# Reading a nanobody interface on a MoaD/ThiS family protein

The target is a MoaD/ThiS family protein from Chloroflexota. The site is a helical surface and the strand and loops bordering it, with small hydrophobic side chains set among charged ones.

Target sequence: MQVQVKLGEPLWRAIGRRRVTLTWPDGAEVTVVDVLARLAAEDPAFEAAYSGESLSSPAPYRLFVDSIPVETACLPPGPVLVDGQTLFILLPAIGG

Starting nanobody (VHH), 125 residues: QVQLQESGGGLVQAGGSLRLSCAASGRTDSLYAMGWFRKAPGKEREFVAAIYLKLGFIYYADSVKGRFAFSRDNAKNTVYLQMNSLKPEDTAVYYCVADVDPALTNRRPEYYDYWGQGTQVTVSS

Predicted starting complex, target first:
């Protein structure tokens, strides 16, 4: 079971890559939160940038599974992902 | 090389409360998740609650949601399970669990490498 993650700013700048491919055993039930937790466990820079442990801001990122927004009320655990889907982690547009 | 020590089990009347504790020792810097499973006689091990230690997301089984509250003390590598509104159906041996493999999910017992010895919770009707 494989999931793609596509990172917007500032996340891709923090970890040095725009895309991450993650693989789980066949038959695993993988939710959005499972993906986020794994990224944070594997990359301290992602953890700091996403959780807002940086003093600059809380983590206001929007999440999409393919084209579908992830509702905050569904976290945890968030939607279950299907093999080959993409989780997008994007900062909302800011004026300027 | 992680050791887990549970405490806080006991006998309580239905509607009562208990607080379980689990202290982790050893190579705790590699811990990915900590949580609780329970085993009642004649039943399979059942997921109760878990936390992802890095981002702090907490999962609950539907059967305990709203009644149990999970918390942690990072300085002591200790997690707690506050169990309120206890029912006879909550009677089980409660096991603290820990996982070091981020490639696994936190809801199946075969994905946890480390298990405590268990603490008995008995809820009388």
């Amino acid at each position: 079971m494989q999931v793609q993650v596509k990172l917007g700013e500032p996340l891709w700048r923090a970890i040095g890559r725009r895309r991450v491919t993650l693989t789980w055993p066949d038959g695993a039930e993988v939710t959005v939160v499972d993906v986020l937790a794994r990224l944070a466990a594997e990359d301290p820079a992602f953890e700091a940038a996403y959780s807002g442990e940086s003093l600059s801001s809380p983590a206001p990122y929007r999440l999409f599974v393919d084209s579908i927004p992830v509702e905050t009320a569904c976290l945890p655990p968030g939607p279950v992902l299907v093999d080959g889907q993409t989780l997008f982690i994007l900062l909302p547009a800011i004026g300027g | 090389q992680v050791q887990l020590q549970e405490s806080g089990g006991g006998l309580v009347q239905a509607g009562g409360s208990l607080r379980l504790s689990c202290a982790a020792s050893g190579r705790t810097d590699s811990l990915y998740a900590m949580g609780w499973f329970r085993k009642a006689p004649g039943k399979e091990r059942e997921f109760v609650a878990a936390i992802y230690l890095k981002l702090g997301f907490i999962y609950y089984a539907d059967s305990v949601k709203g009644r149990f509250a999970f918390s942690r003390d990072n300085a002591k590598n200790t997690v707690y399970l506050q169990m309120n509104s206890l029912k006879p159906e909550d009677t089980a041996v409660y096991y603290c669990v820990a996982d070091v493999d981020p490639a696994l999910t936190n809801r199946r017992p075969e994905y946890y490498d480390y298990w405590g010895q268990g603490t008995q919770v008995t809820v009388s009707s």

All structures and outcomes here are computed rather than measured, and real binding may differ. Residues are numbered sequentially along each chain, not by an antibody scheme.

In the starting model, the binder's Tyr32 in CDR1 and Tyr52, Lys54, Leu55, Phe57 and Tyr59 in CDR2 cover the helical surface, while CDR3 reaches toward the adjoining loop. Each round is compared with the parent, meaning the best design so far.

## 1. p.Tyr52Ile + p.Ala103Leu

Our calculations indicate that p.Tyr52Ile + p.Ala103Leu strongly disfavors complex formation. In the parent, Tyr52 lies against target Val33, Asp34 and Ala37 and hydrogen-bonds to Asp34, while Ala103 in CDR3 only grazes the target. Isoleucine has neither ring nor hydroxyl, and leucine needs more room than alanine. The variant cannot be placed reliably, and either substitution could be responsible. The parent stays.

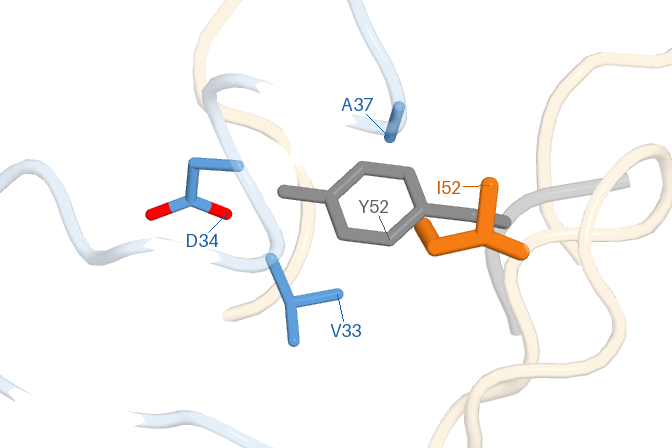
The p.Tyr52Ile substitution, with the old side chain in gray, the new one in orange, and target Val33, Asp34 and Ala37 in blue. Here and below, any dashes link polar atoms that lie close in one sampled model; the discussion ignores those that don't recur across predictions.

## 2. p.Phe57Tyr + p.Leu104Met

The predicted verdict on p.Phe57Tyr + p.Leu104Met is essentially unchanged binding. Tyrosine keeps the phenylalanine's contacts with target Val33 and Leu36 and adds Pro76. In CDR3, methionine rests on target Pro25 as leucine does. Both substitutions preserve the existing packing, which probably explains the tolerance. Neither is carried forward.

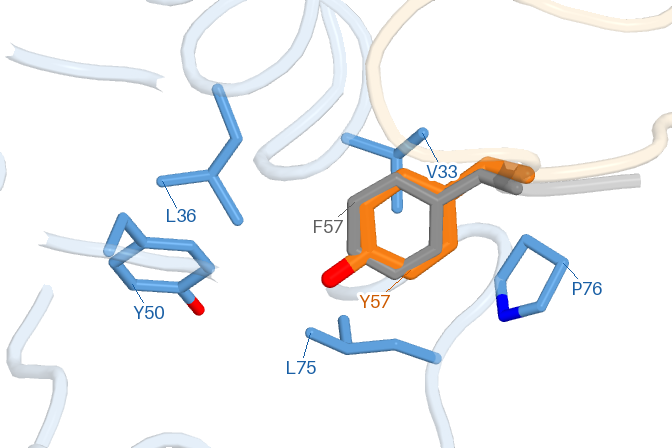
The p.Phe57Tyr substitution beside target Val33, Leu36 and Pro76.

## 3. p.Thr105Asp

Against the target, p.Thr105Asp is expected to make for a far worse binder. The parent's Thr105, in CDR3, brushes target Trp24, Glu29, Val30 and Asp34. Aspartate would bring a negative charge close to two acidic residues, so repulsion may be why no convincing complex emerges. Threonine stays.

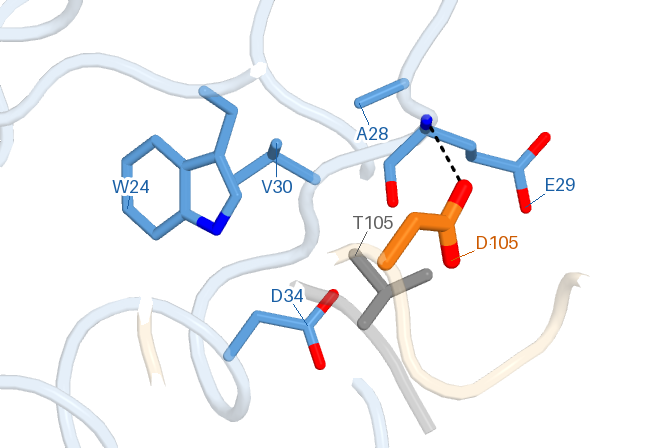
The p.Thr105Asp substitution with target Trp24, Glu29, Val30 and Asp34.

## 4. p.Arg107Leu

Carrying p.Arg107Leu, the binder is predicted to attach far less firmly. Arg107 in its CDR3 forms a salt bridge with target Asp34 and a hydrogen bond to the backbone of target Glu29. Leucine can make neither, and the variant's position on the target becomes uncertain. The arginine looks like a polar anchor for the loop and is retained.

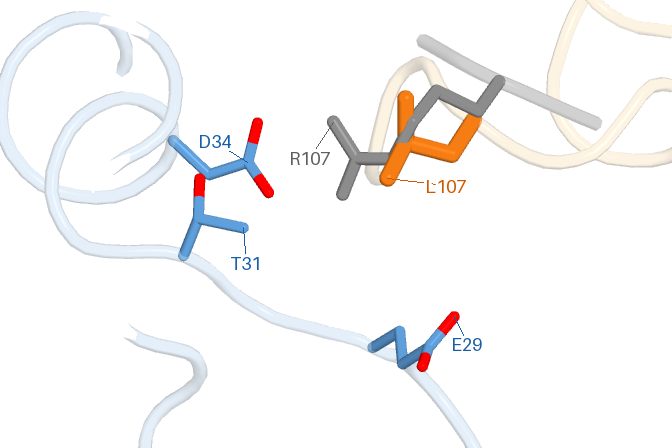
The p.Arg107Leu substitution near target Glu29, Thr31 and Asp34.

## 5. p.Phe57Trp + p.Leu104Gly

The calculations indicate that p.Phe57Trp + p.Leu104Gly heavily disfavors the complex. Tryptophan may be too bulky where phenylalanine meets target Val33 and Leu36. Glycine removes the side chain that covers target Pro25 and could loosen CDR3. With two substitutions and no dependable bound structure, these explanations cannot be separated. The pair is dropped.

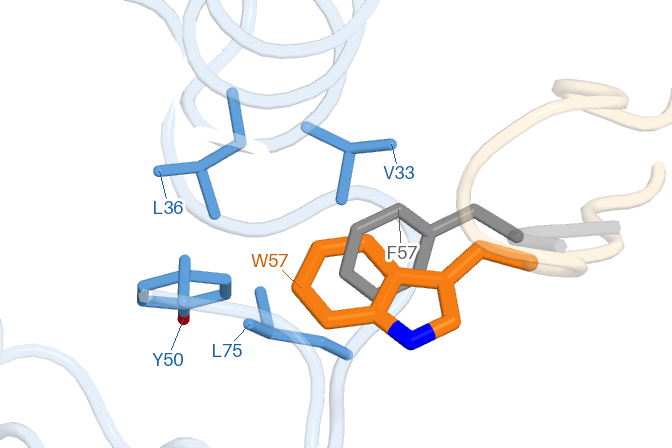
The p.Phe57Trp substitution with target Val33, Leu36, Tyr50 and Leu75.

## 6. p.Tyr52Phe + p.Ala103Glu

The computed verdict on p.Tyr52Phe + p.Ala103Glu is reduced binding. Phenylalanine still meets target Val33 and Ala37 but loses both the packing and the hydrogen bond with Asp34. The binder's Glu103 gains a backbone hydrogen bond to target Trp24 and leans on target Arg38. The lost hydroxyl plausibly outweighs these gains, though this round does not isolate it. The parent stands.

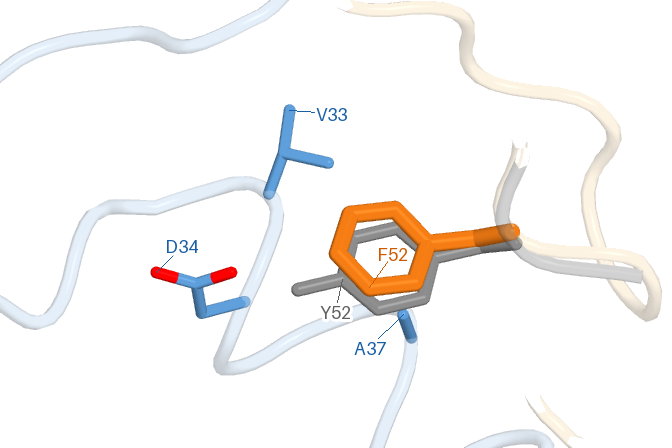
The p.Tyr52Phe substitution facing target Val33, Asp34 and Ala37.

## 7. p.Tyr52Arg + p.Arg107Ile

In the model, p.Tyr52Arg + p.Arg107Ile makes for a much poorer binder. Two side chains that bond to target Asp34 are replaced at once. The incoming arginine could in principle pair with that aspartate, but the variant finds no clear way to dock, so there is no sign of compensation. Neither substitution is kept.

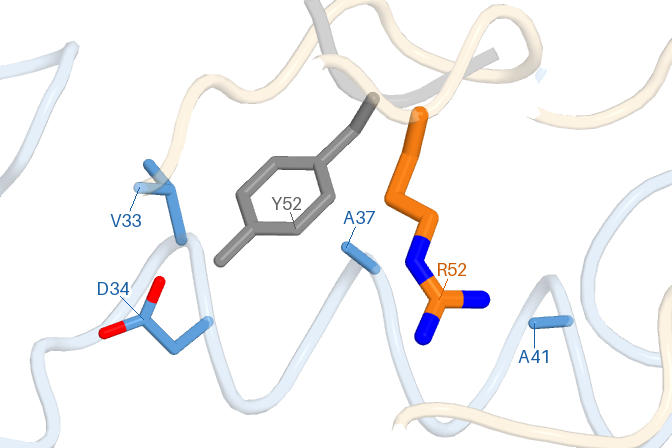
The p.Tyr52Arg substitution beside target Val33, Asp34, Ala37 and Ala41.

## 8. p.Leu31Asp + p.Ala103Arg

Carrying p.Leu31Asp + p.Ala103Arg, the binder is expected to attach more firmly. Where alanine only skims target Thr23, Trp24, Pro25 and Arg38, the new arginine packs against Arg38, while the binder's Pro102 loses its own contact with that residue. Position 31, in CDR1, has no consistent target contact as either leucine or aspartate. The visible change is in CDR3, but that does not establish which substitution brings the gain. This variant becomes the parent.

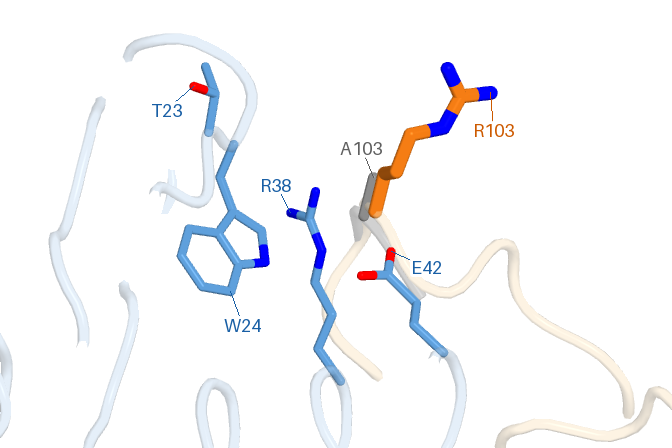
The p.Ala103Arg substitution with target Thr23, Trp24, Arg38 and Glu42.

## 9. p.Tyr52Phe

Our calculations indicate that p.Tyr52Phe alone strongly disfavors complex formation. The ring still sits against target Val33, Asp34 and Ala37, but the hydrogen bond to Asp34 is gone. The binder's Thr105, which rests on that aspartate in this parent, also loses its contact. A new salt bridge from binder Lys54 to target Glu47 does not make up the difference. Since only the hydroxyl is removed, its hydrogen bond is probably central to the interface. Tyrosine stays.

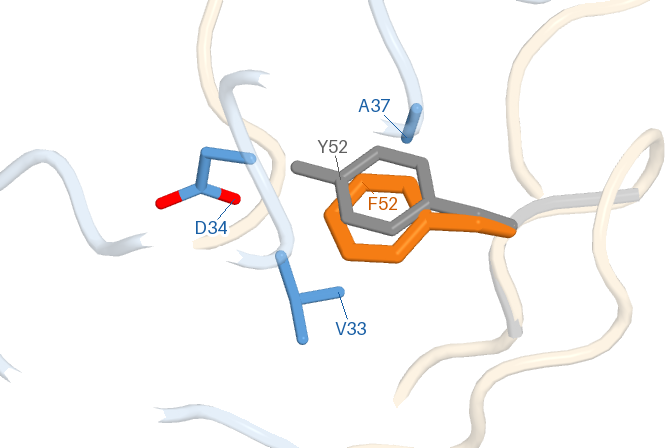
The p.Tyr52Phe substitution next to target Val33, Asp34 and Ala37.

## 10. p.Phe57Met

The predicted verdict on p.Phe57Met is greatly reduced binding. The parent's Phe57 covers target Val33, Leu36 and Pro76, whereas the variant has no trustworthy placement. Methionine is hydrophobic too, but slender and flexible. Taken with the tolerance of tyrosine in round 2, this suggests that the patch prefers a flat, six-membered ring. Phenylalanine is retained.

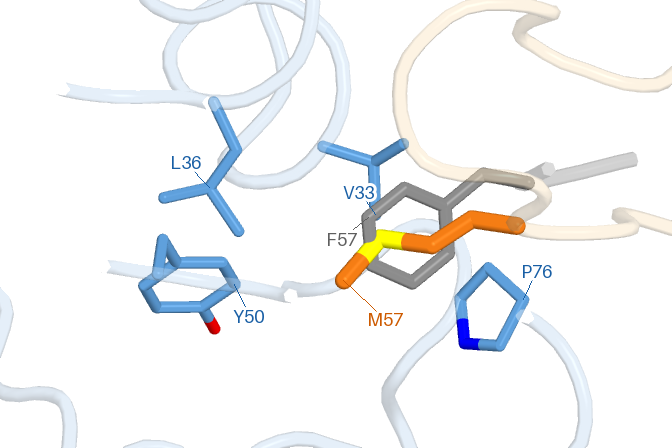
The p.Phe57Met substitution with target Val33, Leu36, Tyr50 and Pro76.

## 11. p.Asp99Leu

Against the target, p.Asp99Leu is predicted to make for a better binder. Neither residue at this position near the start of CDR3 keeps a contact with the target, so the contacts do not explain the gain. Replacing a charge with a hydrophobic side chain might help the loop settle into shape, but that is conjecture. The variant becomes the parent, now carrying Asp31, Leu99 and Arg103.

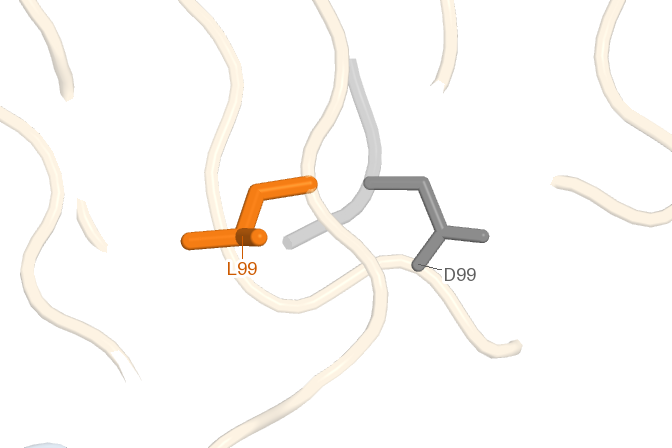
The p.Asp99Leu substitution, with no target residue near enough to be drawn.

## 12. p.Leu55Thr

With p.Leu55Thr, the binder is expected to hold the target far less firmly. Leu55 in CDR2 nestles against target Leu36, Ala40 and Tyr50, a largely hydrophobic patch. Threonine is shorter and more polar and would probably leave that patch poorly covered, although the variant's bound position is too uncertain to show this. Leucine stays.

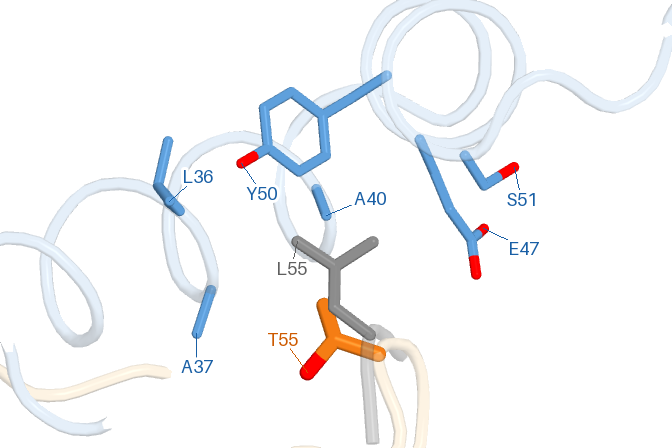
The p.Leu55Thr variant laid onto the parent's pose, near target Leu36, Ala40 and Tyr50.

## 13. p.Arg103Ala

The calculations indicate that p.Arg103Ala is roughly neutral toward complex formation. Restoring alanine exchanges the packing on target Arg38 for the original glancing contacts. The arginine therefore seems to add little in this parent. That hints that p.Leu31Asp drives the gain in round 8, although it is not tested alone. The parent keeps Arg103.

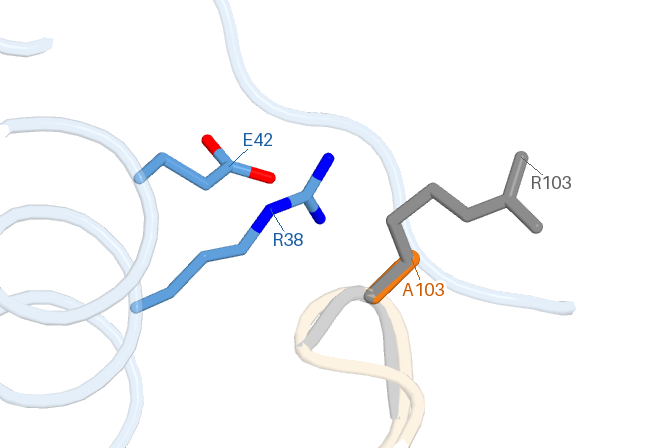
The p.Arg103Ala substitution beside target Arg38 and Glu42.

## 14. p.Tyr52Pro

The computed verdict on p.Tyr52Pro is sharply reduced binding. Proline offers neither an aromatic ring for target Val33 and Ala37 nor a hydroxyl for Asp34, and it may also distort the CDR2 backbone. No reliable complex is obtained, and the parent is unchanged.

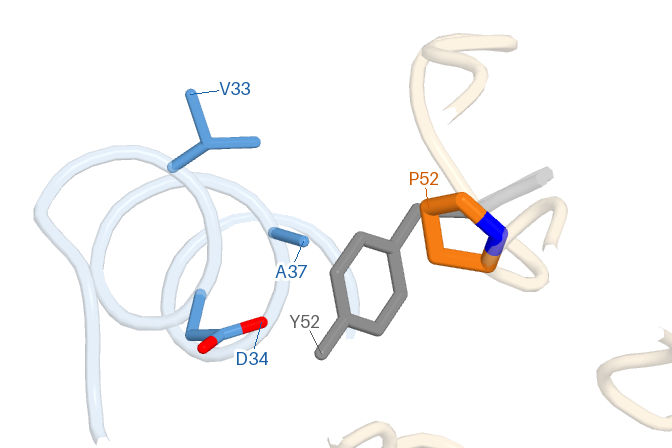
The p.Tyr52Pro substitution with target Val33, Asp34 and Ala37.

## 15. p.Pro102Asp + p.Arg103Ile

In the model, p.Pro102Asp + p.Arg103Ile makes for a far worse binder. Isoleucine preserves the contact with target Arg38, but aspartate loses the proline's contact with target Glu42, and binder Lys54 no longer packs against target Ala41. Suspicion falls on the aspartate, which replaces a rigid CDR3 residue with a negative charge near a glutamate, though isoleucine may share the blame. The pair is set aside.

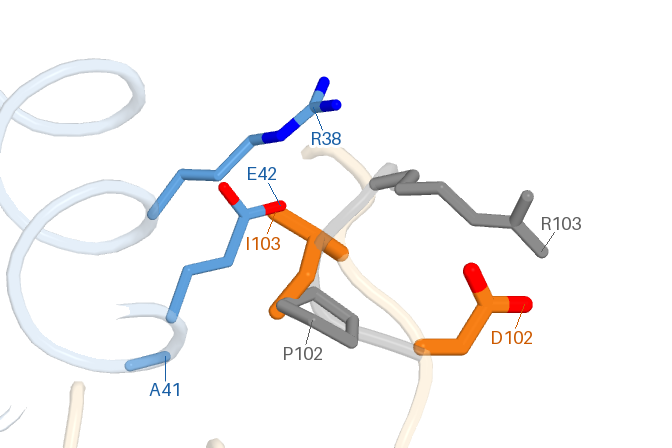
The p.Pro102Asp + p.Arg103Ile substitutions near target Arg38, Ala41 and Glu42.

## 16. p.Lys54Arg

Carrying p.Lys54Arg, the binder is predicted to attach with about equal firmness. Arginine keeps this CDR2 position's contacts with target Ala40, Ala41 and Glu47 and adds a salt bridge to Glu47. Surface ion pairs compete with water, which may be why this one brings no clear benefit. Lysine stays.

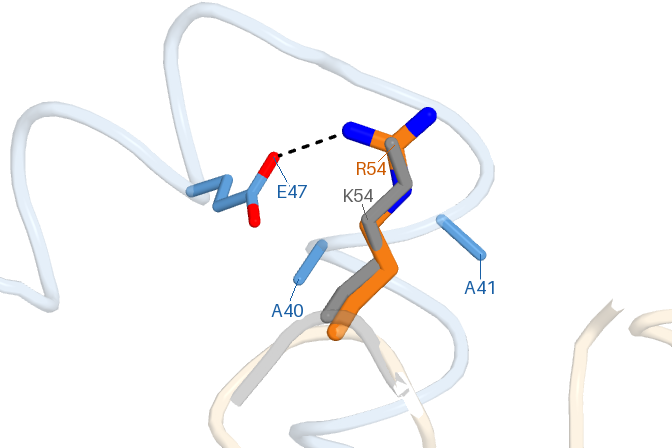
The p.Lys54Arg substitution with target Ala40, Ala41 and Glu47.

## 17. p.Arg108Gly

Our calculations indicate that p.Arg108Gly strongly disfavors complex formation. The parent's Arg108, in CDR3, hydrogen-bonds to the backbone of target Gly27. Glycine removes the side chain and makes the loop more flexible, and either effect could explain why the variant has no well-defined position on the target. Arginine is retained.

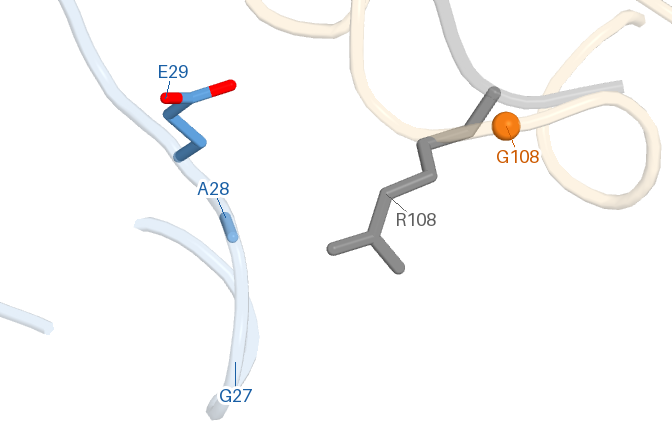
The p.Arg108Gly variant laid onto the parent's pose, beside target Gly27, Ala28 and Glu29.

## The best design and what the target wants

The best design is the parent from round 11, carrying p.Leu31Asp + p.Asp99Leu + p.Ala103Arg. It is predicted to bind far better than the starting nanobody, and its interface is modelled with confidence.

Final sequence: QVQLQESGGGLVQAGGSLRLSCAASGRTDSDYAMGWFRKAPGKEREFVAAIYLKLGFIYYADSVKGRFAFSRDNAKNTVYLQMNSLKPEDTAVYYCVALVDPRLTNRRPEYYDYWGQGTQVTVSS

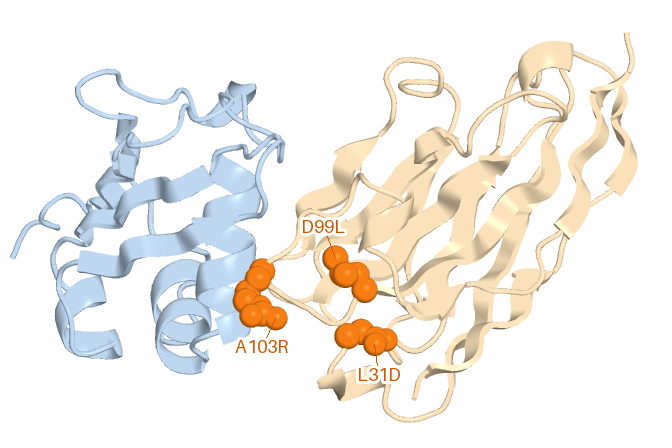
The whole final complex, with the target in pale blue, the binder in pale orange, and side chains that differ from the start as orange spheres.

The predictions favor a binder that surrounds target Asp34 with polar partners: the hydroxyl of Tyr52 and the positive charge of Arg107, with an uncharged Thr105 alongside. The binder's Arg107 and Arg108 also appear to fasten CDR3 to the target backbone at Glu29 and Gly27. Its Tyr32 and Tyr59 supply further packing and hydrogen bonds, though neither is tested by substitution.

Around target Val33 and Leu36, the predictions favor well-fitted hydrophobic side chains, with leucine at binder position 55 and phenylalanine or tyrosine at 57. The binder has more freedom at 54 (lysine or arginine), 103 (arginine or alanine) and 104 (leucine or methionine). Positions outside the interface also deserve attention, since its Leu99 improves predicted binding and its Asp31 may do so.

The substitutions to avoid, by these predictions, are those that remove the hydroxyl at binder position 52, the ring at 57 or the arginine at 107 or 108, and those that put a small polar residue at 55 or an acid at 105. On the weaker evidence of paired substitutions, it is also safer to keep the binder's Pro102 and to avoid tryptophan at 57 and glycine at 104.